# Mutating a nanobody against ribosomal protein uL23

Our target was large ribosomal subunit protein uL23 from Candidatus Dojkabacteria.

Target sequence: MVLIRPIITEKTLMLADKNNQFTFLVNSNAGKIEIAKAVTEKFNVSVLSVSVANTLGKRVRFGKARIEGQRETAKKAVVTLKKGDKISTFEIK

Starting nanobody: EVQLQASGGGLVQAGGSLRLSCAASRSILSEYISGWYRQAPGKQRELVASILPGGSTYYPDSVKGRFAISRDNAENTVYLQMNSLKPEDTAVYYCNTFVGRGRNFWGQGTQVTVSS

Every structure and binding effect here was computed, not measured.

## Ser56Asp + Gly100Arg

We began with binder Ser56 in CDR2 and Gly100 in CDR3, numbering sequentially along each chain. The serine grazed target Leu48 and Ser49, and the glycine grazed Thr40 and Glu41. In predicted binding, Ser56Asp + Gly100Arg was an improvement, and it became the parent sequence.

Arg100 hydrogen-bonded to the target's Asn44 backbone, lay against Val45 and formed a salt bridge with Asp85, while Asp56 only brushed Ser49. Binder Pro53 gained target Leu48, though Tyr58 lost target Lys32 and CDR3 lost its backbone hydrogen bonds to Glu41. Arginine's reach and charge offered a plausible explanation, but neither mutation was tested alone.

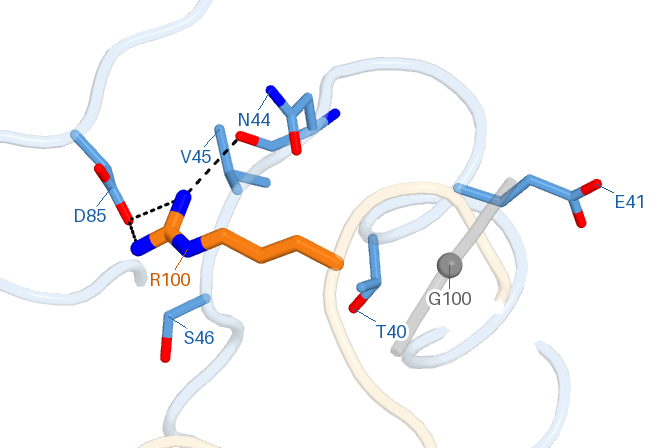
Gly100Arg, with the old residue gray, the new one orange and target residues, including Asn44, Val45 and Asp85, blue. Each close-up shows one of several predicted models, with close polar atoms joined by dashes; the text counts only contacts that most of the models share.

## Pro53Trp

Binder Pro53 rested on target Val47 and Leu48. For this binder, Pro53Trp was predicted to hinder binding severely. No reliable complex emerged; perhaps CDR2 needed proline's rigidity, or lacked room for tryptophan.

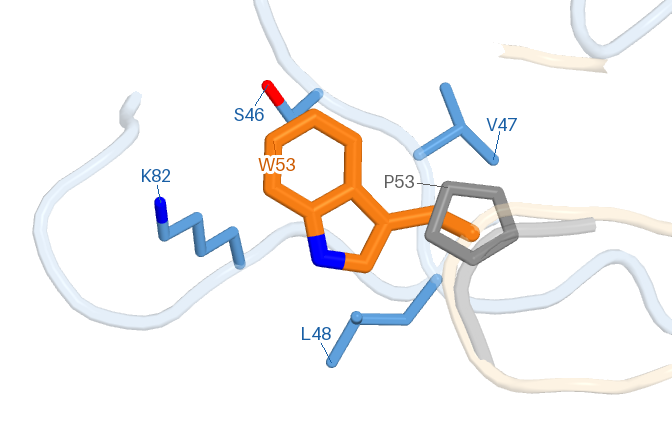
Pro53Trp beside target Val47 and Leu48.

## Ser50Tyr + Val99Ile

Binder Ser50 sat against target Ile33, and Val99 skimmed target Thr40. Compared with the parent sequence, Ser50Tyr + Val99Ile was predicted to reduce affinity. Both larger residues kept those contacts, but framework Tyr37 lost its hydrogen bond to target Lys37. The added bulk may have disturbed the fit without offering anything back.

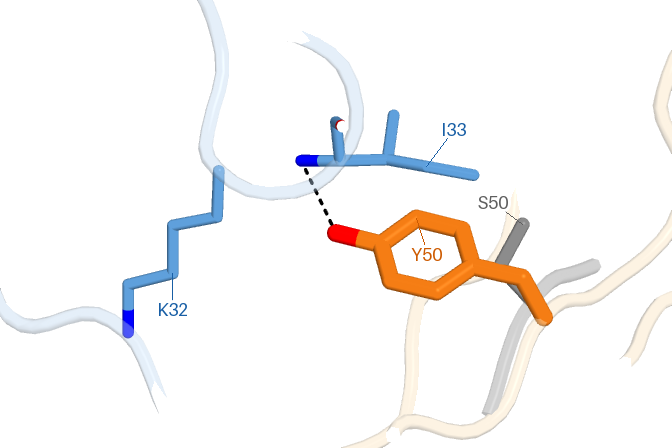
Ser50Tyr near target Lys32 and Ile33.

## Glu31Arg

In CDR1, Glu31 made a backbone hydrogen bond to target Ser46 and a salt bridge with Lys82. Adding Glu31Arg was expected to make binding weaker. Arginine kept the hydrogen bond and still touched Lys82, but the salt bridge was gone, suggesting that the negative charge mattered.

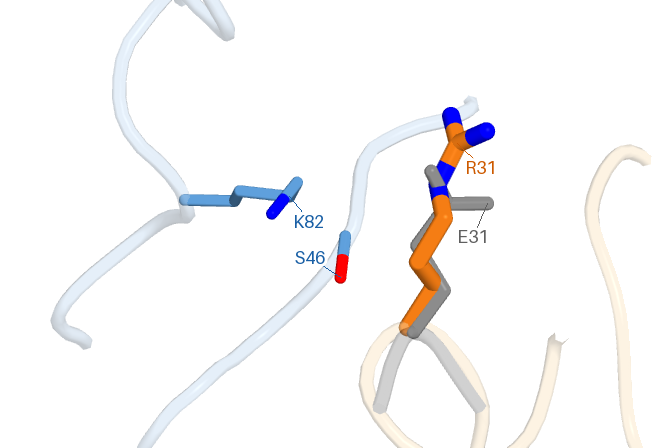
Glu31Arg with target Ser46 and Lys82.

## Phe98Ile + Gly102Ala

Binder Phe98 lay across Lys37 and Thr40 on the target's helix, while Gly102 just reached target Glu41. Phe98Ile + Gly102Ala made the binder far inferior to the parent sequence in modelled binding. The mutant could not be placed with confidence; losing either the aromatic face or glycine's flexibility might have been responsible.

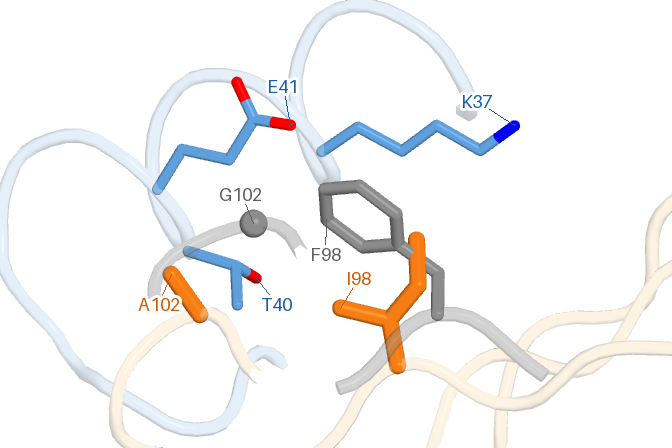
Phe98Ile + Gly102Ala near target Lys37, Thr40 and Glu41.

## Asp56His + Arg100Tyr

Binder Asp56 lightly touched target Ser49, and Arg100 engaged target Asn44, Val45 and Asp85. In computed binding, Asp56His + Arg100Tyr was a large step backward. Its pose was uncertain. Tyrosine could not have replaced the salt bridge, although the histidine may also have contributed.

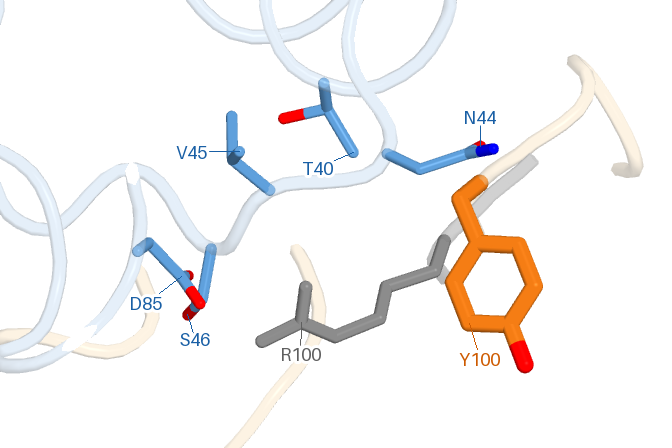
Arg100Tyr near target Asn44, Val45 and Asp85.

## Leu52Gly + Pro53Arg

Back in CDR2, Leu52 contacted target Ile33, Ala36 and Ser49, with Pro53 against Val47 and Leu48. Leu52Gly + Pro53Arg greatly hindered predicted binding. There was no dependable pose to inspect, but removing leucine and introducing a charge probably suited this largely hydrophobic patch poorly.

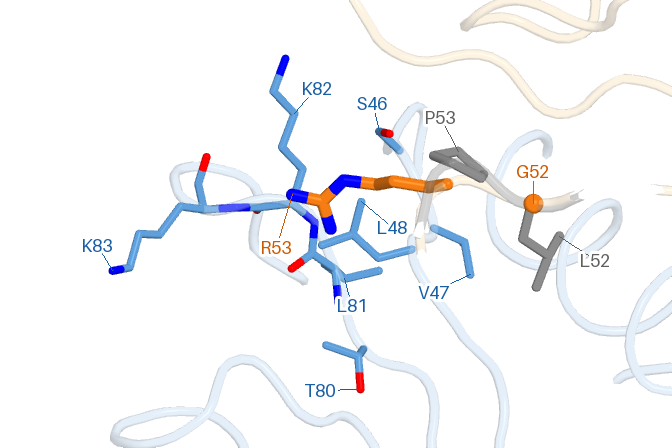
Leu52Gly + Pro53Arg laid onto the earlier design's pose, near target Val47, Leu48 and Lys82.

## Leu52His + Phe98Trp

Both of these binder residues leaned on the target's helix, Leu52 at Ile33 and Ala36, Phe98 at Lys37 and Thr40. Leu52His + Phe98Trp was predicted to reduce affinity sharply. The binding arrangement was unresolved, leaving histidine's polarity and tryptophan's size as possible causes.

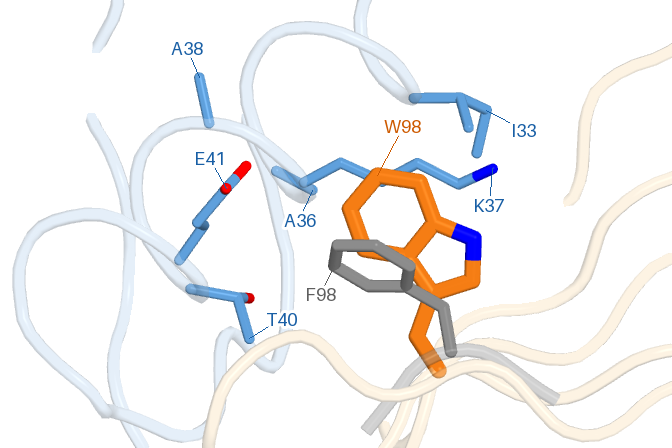
Phe98Trp laid onto the earlier design's pose, beside target Lys37, Thr40 and Glu41.

## Pro53Ile + Phe98Gln

Binder Pro53 covered target Val47 and Leu48, and Phe98 covered Lys37 and Thr40. Adding Pro53Ile + Phe98Gln was expected to make binding much weaker. No convincing complex was found. Isoleucine may have reshaped CDR2, or polar glutamine may have been a poor substitute for a flat ring.

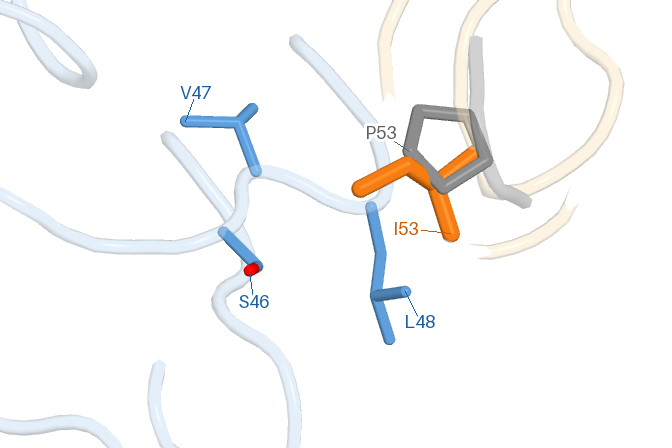
Pro53Ile with target Ser46, Val47 and Leu48.

## Ile33Glu + Phe98Trp

The binder's own Ile33, in CDR1, met target Ala36 and Lys37, and Phe98 met Lys37 and Thr40. Ile33Glu + Phe98Trp left predicted binding far inferior to that of the parent sequence. Without a trustworthy pose, we could only suspect the cost of burying a charge or crowding the helix. Tryptophan had now appeared twice at binder position 98, but never alone.

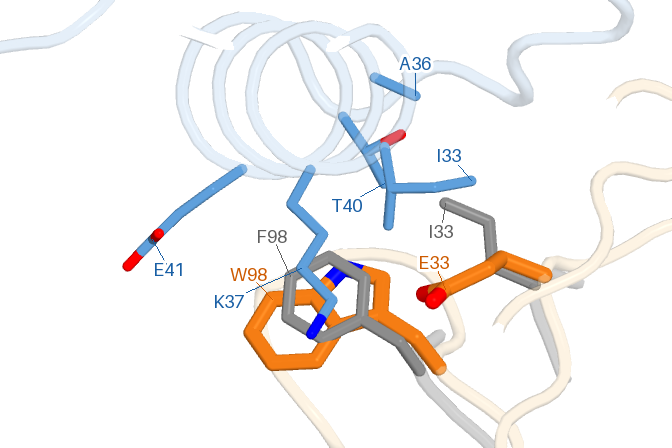
Ile33Glu + Phe98Trp near target Ala36, Lys37 and Thr40.

## Ile33Leu + Arg101Gly

Again, binder Ile33 touched target Ala36 and Lys37, while Arg101 in CDR3 lay against target Asn44. In modelled binding, Ile33Leu + Arg101Gly was an improvement, and this mutant became the parent sequence.

Binder Leu33 now contacted target Ile33 and Lys37, and Gly101 made a backbone hydrogen bond to Asn44. Leucine may have fitted the helix better, and glycine may have let CDR3 settle closer; their contributions could not be separated.

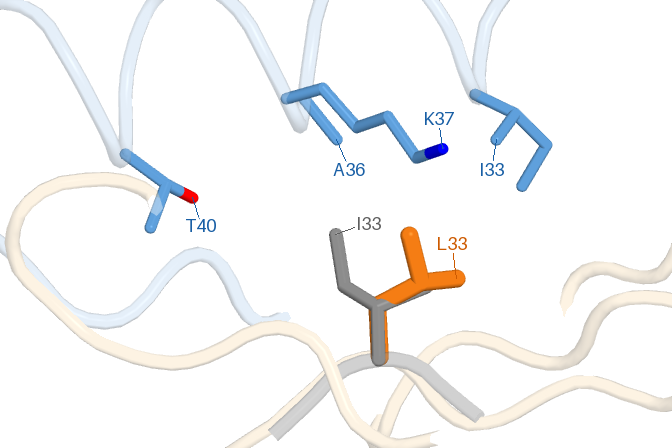
Binder Ile33Leu against target Ile33, Ala36 and Lys37.

## Leu52Trp + Pro53Val

In this parent sequence, Leu52 rested on target Ile33 and Ala36, and Pro53 on target Leu48. Leu52Trp + Pro53Val was computed to hinder binding badly. No clear pose resulted. Both replacements were hydrophobic, so size or loop shape probably mattered too.

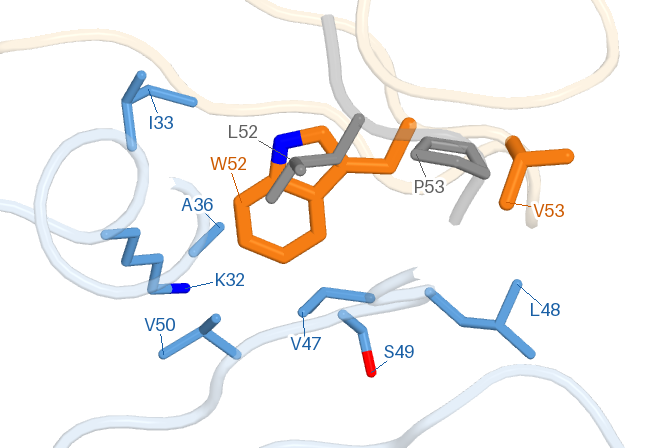
Leu52Trp + Pro53Val near target Ile33, Ala36 and Leu48.

## Asp56Tyr

By now, binder Asp56 formed a salt bridge with target Lys32. Compared with the parent sequence, Asp56Tyr was predicted to enhance affinity, and it was carried forward.

Tyrosine lay against target Lys32 and Ile33, suggesting that covering their hydrocarbon portions was worth more than the charge pair. Binder Tyr32 also gained contact with target Ser46. The hydrogen bond from binder Tyr37 to target Lys37 disappeared, so it was apparently dispensable here.

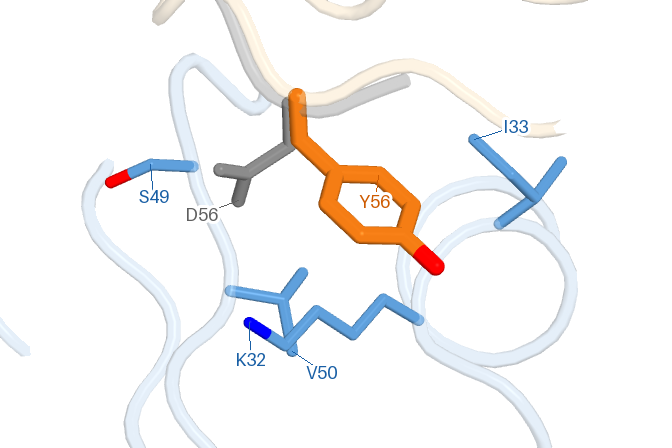
Asp56Tyr beside target Lys32 and Ile33.

## Gly54Tyr + Tyr58Leu

Binder Gly54 shared a backbone-to-backbone hydrogen bond with Leu48 on a target strand, and Tyr58 touched target Ile33. Adding Gly54Tyr + Tyr58Leu was expected to weaken binding greatly.

The binder shifted: Tyr54 found no stable partner, Leu58 merely grazed target Thr40, and Gly101 lost a backbone hydrogen bond to that threonine. Possibly the ring at position 54 could not fit so near the strand, though Tyr58's lost contact may also have counted.

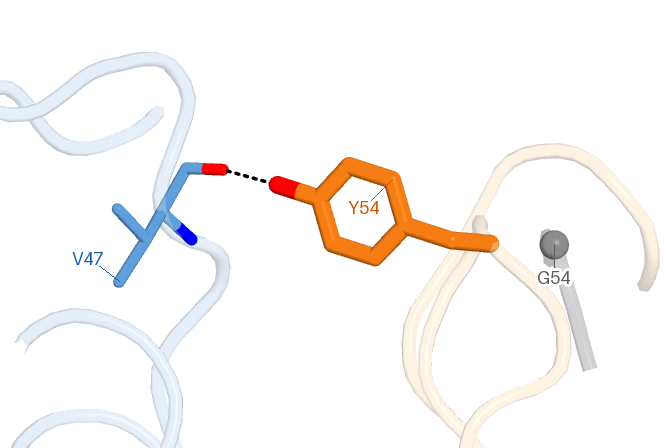
Gly54Tyr near target Val47, with the old binder laid onto the new pose.

## Leu33Pro + Tyr56Ser

Binder Leu33 contacted target Ile33 and Lys37, while Tyr56 contacted target Lys32 and Ile33. Leu33Pro + Tyr56Ser made the binder far inferior in predicted binding. Its placement was unreliable. Proline may have distorted the backbone, and serine offered little surface to replace the ring.

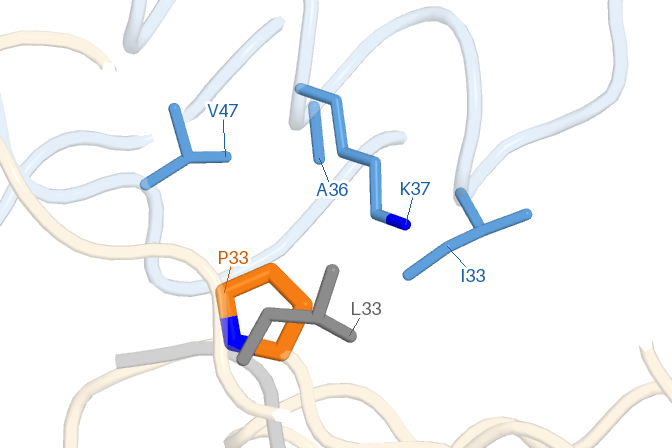
Leu33Pro near target Ile33, Ala36 and Lys37.

## Gly54Val + Gly101Leu

These binder glycines hydrogen-bonded through their backbones, Gly54 to target Leu48 and Gly101 to Thr40 and Asn44. In computed binding, Gly54Val + Gly101Leu was a major step backward.

The bonds to Leu48 and Thr40 survived, and Val54 added contact with target Leu48 and Ser49. Leu101 touched Asn44 without the hydrogen bond, and binder Leu52 lost target Ala36. These modest changes hardly explained so large a drop; backbone strain from replacing glycine was one possibility.

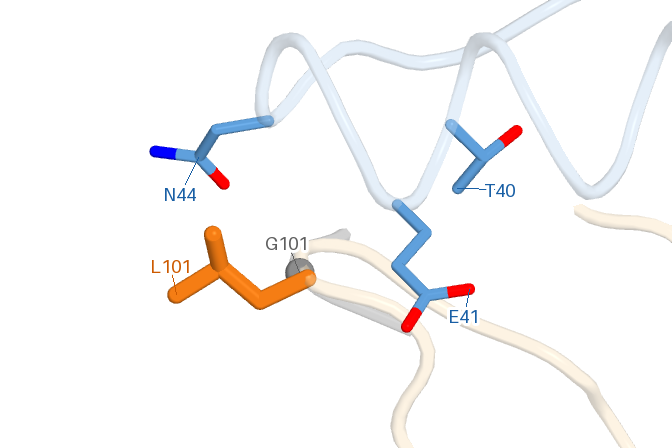
Gly101Leu with target Thr40, Glu41 and Asn44.

## Tyr56Pro + Val99Pro

Binder Tyr56 covered target Lys32 and Ile33, whereas Val99 scarcely reached Thr40. Tyr56Pro + Val99Pro was predicted to hinder binding heavily.

Pro56 met target Ser49 instead, and Pro99 still skimmed Thr40. Binder Tyr37 regained its bond to target Lys37, and Leu52 traded target Ala36 for Ser49, but Tyr32 lost target Ser46 and Gly101 lost its bond to Thr40. The prolines may have bent both loops, on top of removing the aromatic contact.

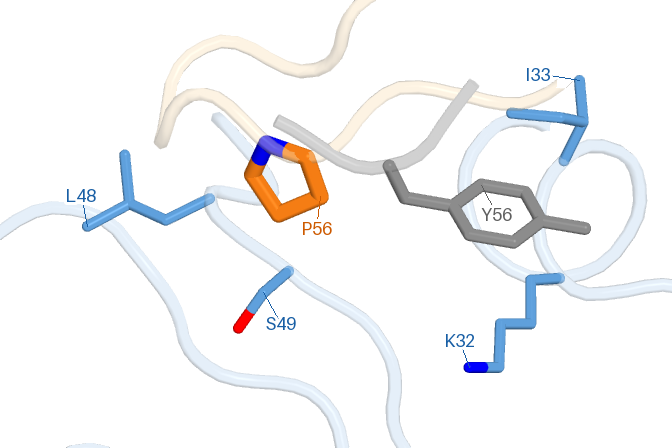
Tyr56Pro near target Lys32, Ile33 and Ser49.

## Ile33Leu + Ser56Tyr + Gly100Arg + Arg101Gly

These four net mutations gave the best design overall, with a confidently modelled interface and far better predicted binding than the start.

Final sequence: EVQLQASGGGLVQAGGSLRLSCAASRSILSEYLSGWYRQAPGKQRELVASILPGGYTYYPDSVKGRFAISRDNAENTVYLQMNSLKPEDTAVYYCNTFVRGGRNFWGQGTQVTVSS

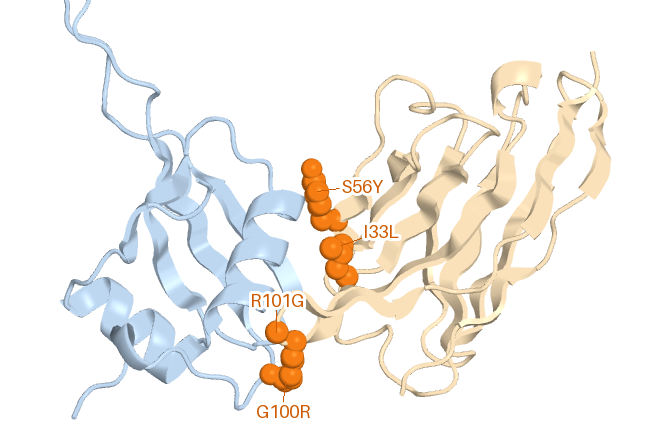
The whole final complex, with the target pale blue, the binder pale orange and side chains that differ from the start as orange spheres.

So what did this target want from a binder? Along its helix, from Lys32 to Thr40, the predictions favored hydrophobic and aromatic binder residues: Leu33, Leu52, Tyr56, Tyr58 and Phe98. Beside target Leu48 they favored compact Pro53 and Gly54, and beside Thr40 and Asn44 they favored Gly101, with both glycines bonding through their backbones. Charge appeared useful where binder Glu31 met target Lys82 and binder Arg100 met target Asp85.

The predictions argued directly against arginine at binder position 31 and tryptophan at 53. Less certainly, because those mutations came in pairs, they argued against replacing Leu52 or Phe98, enlarging Ser50 or the interface glycines, putting a charge at 33, and introducing prolines into the binding loops.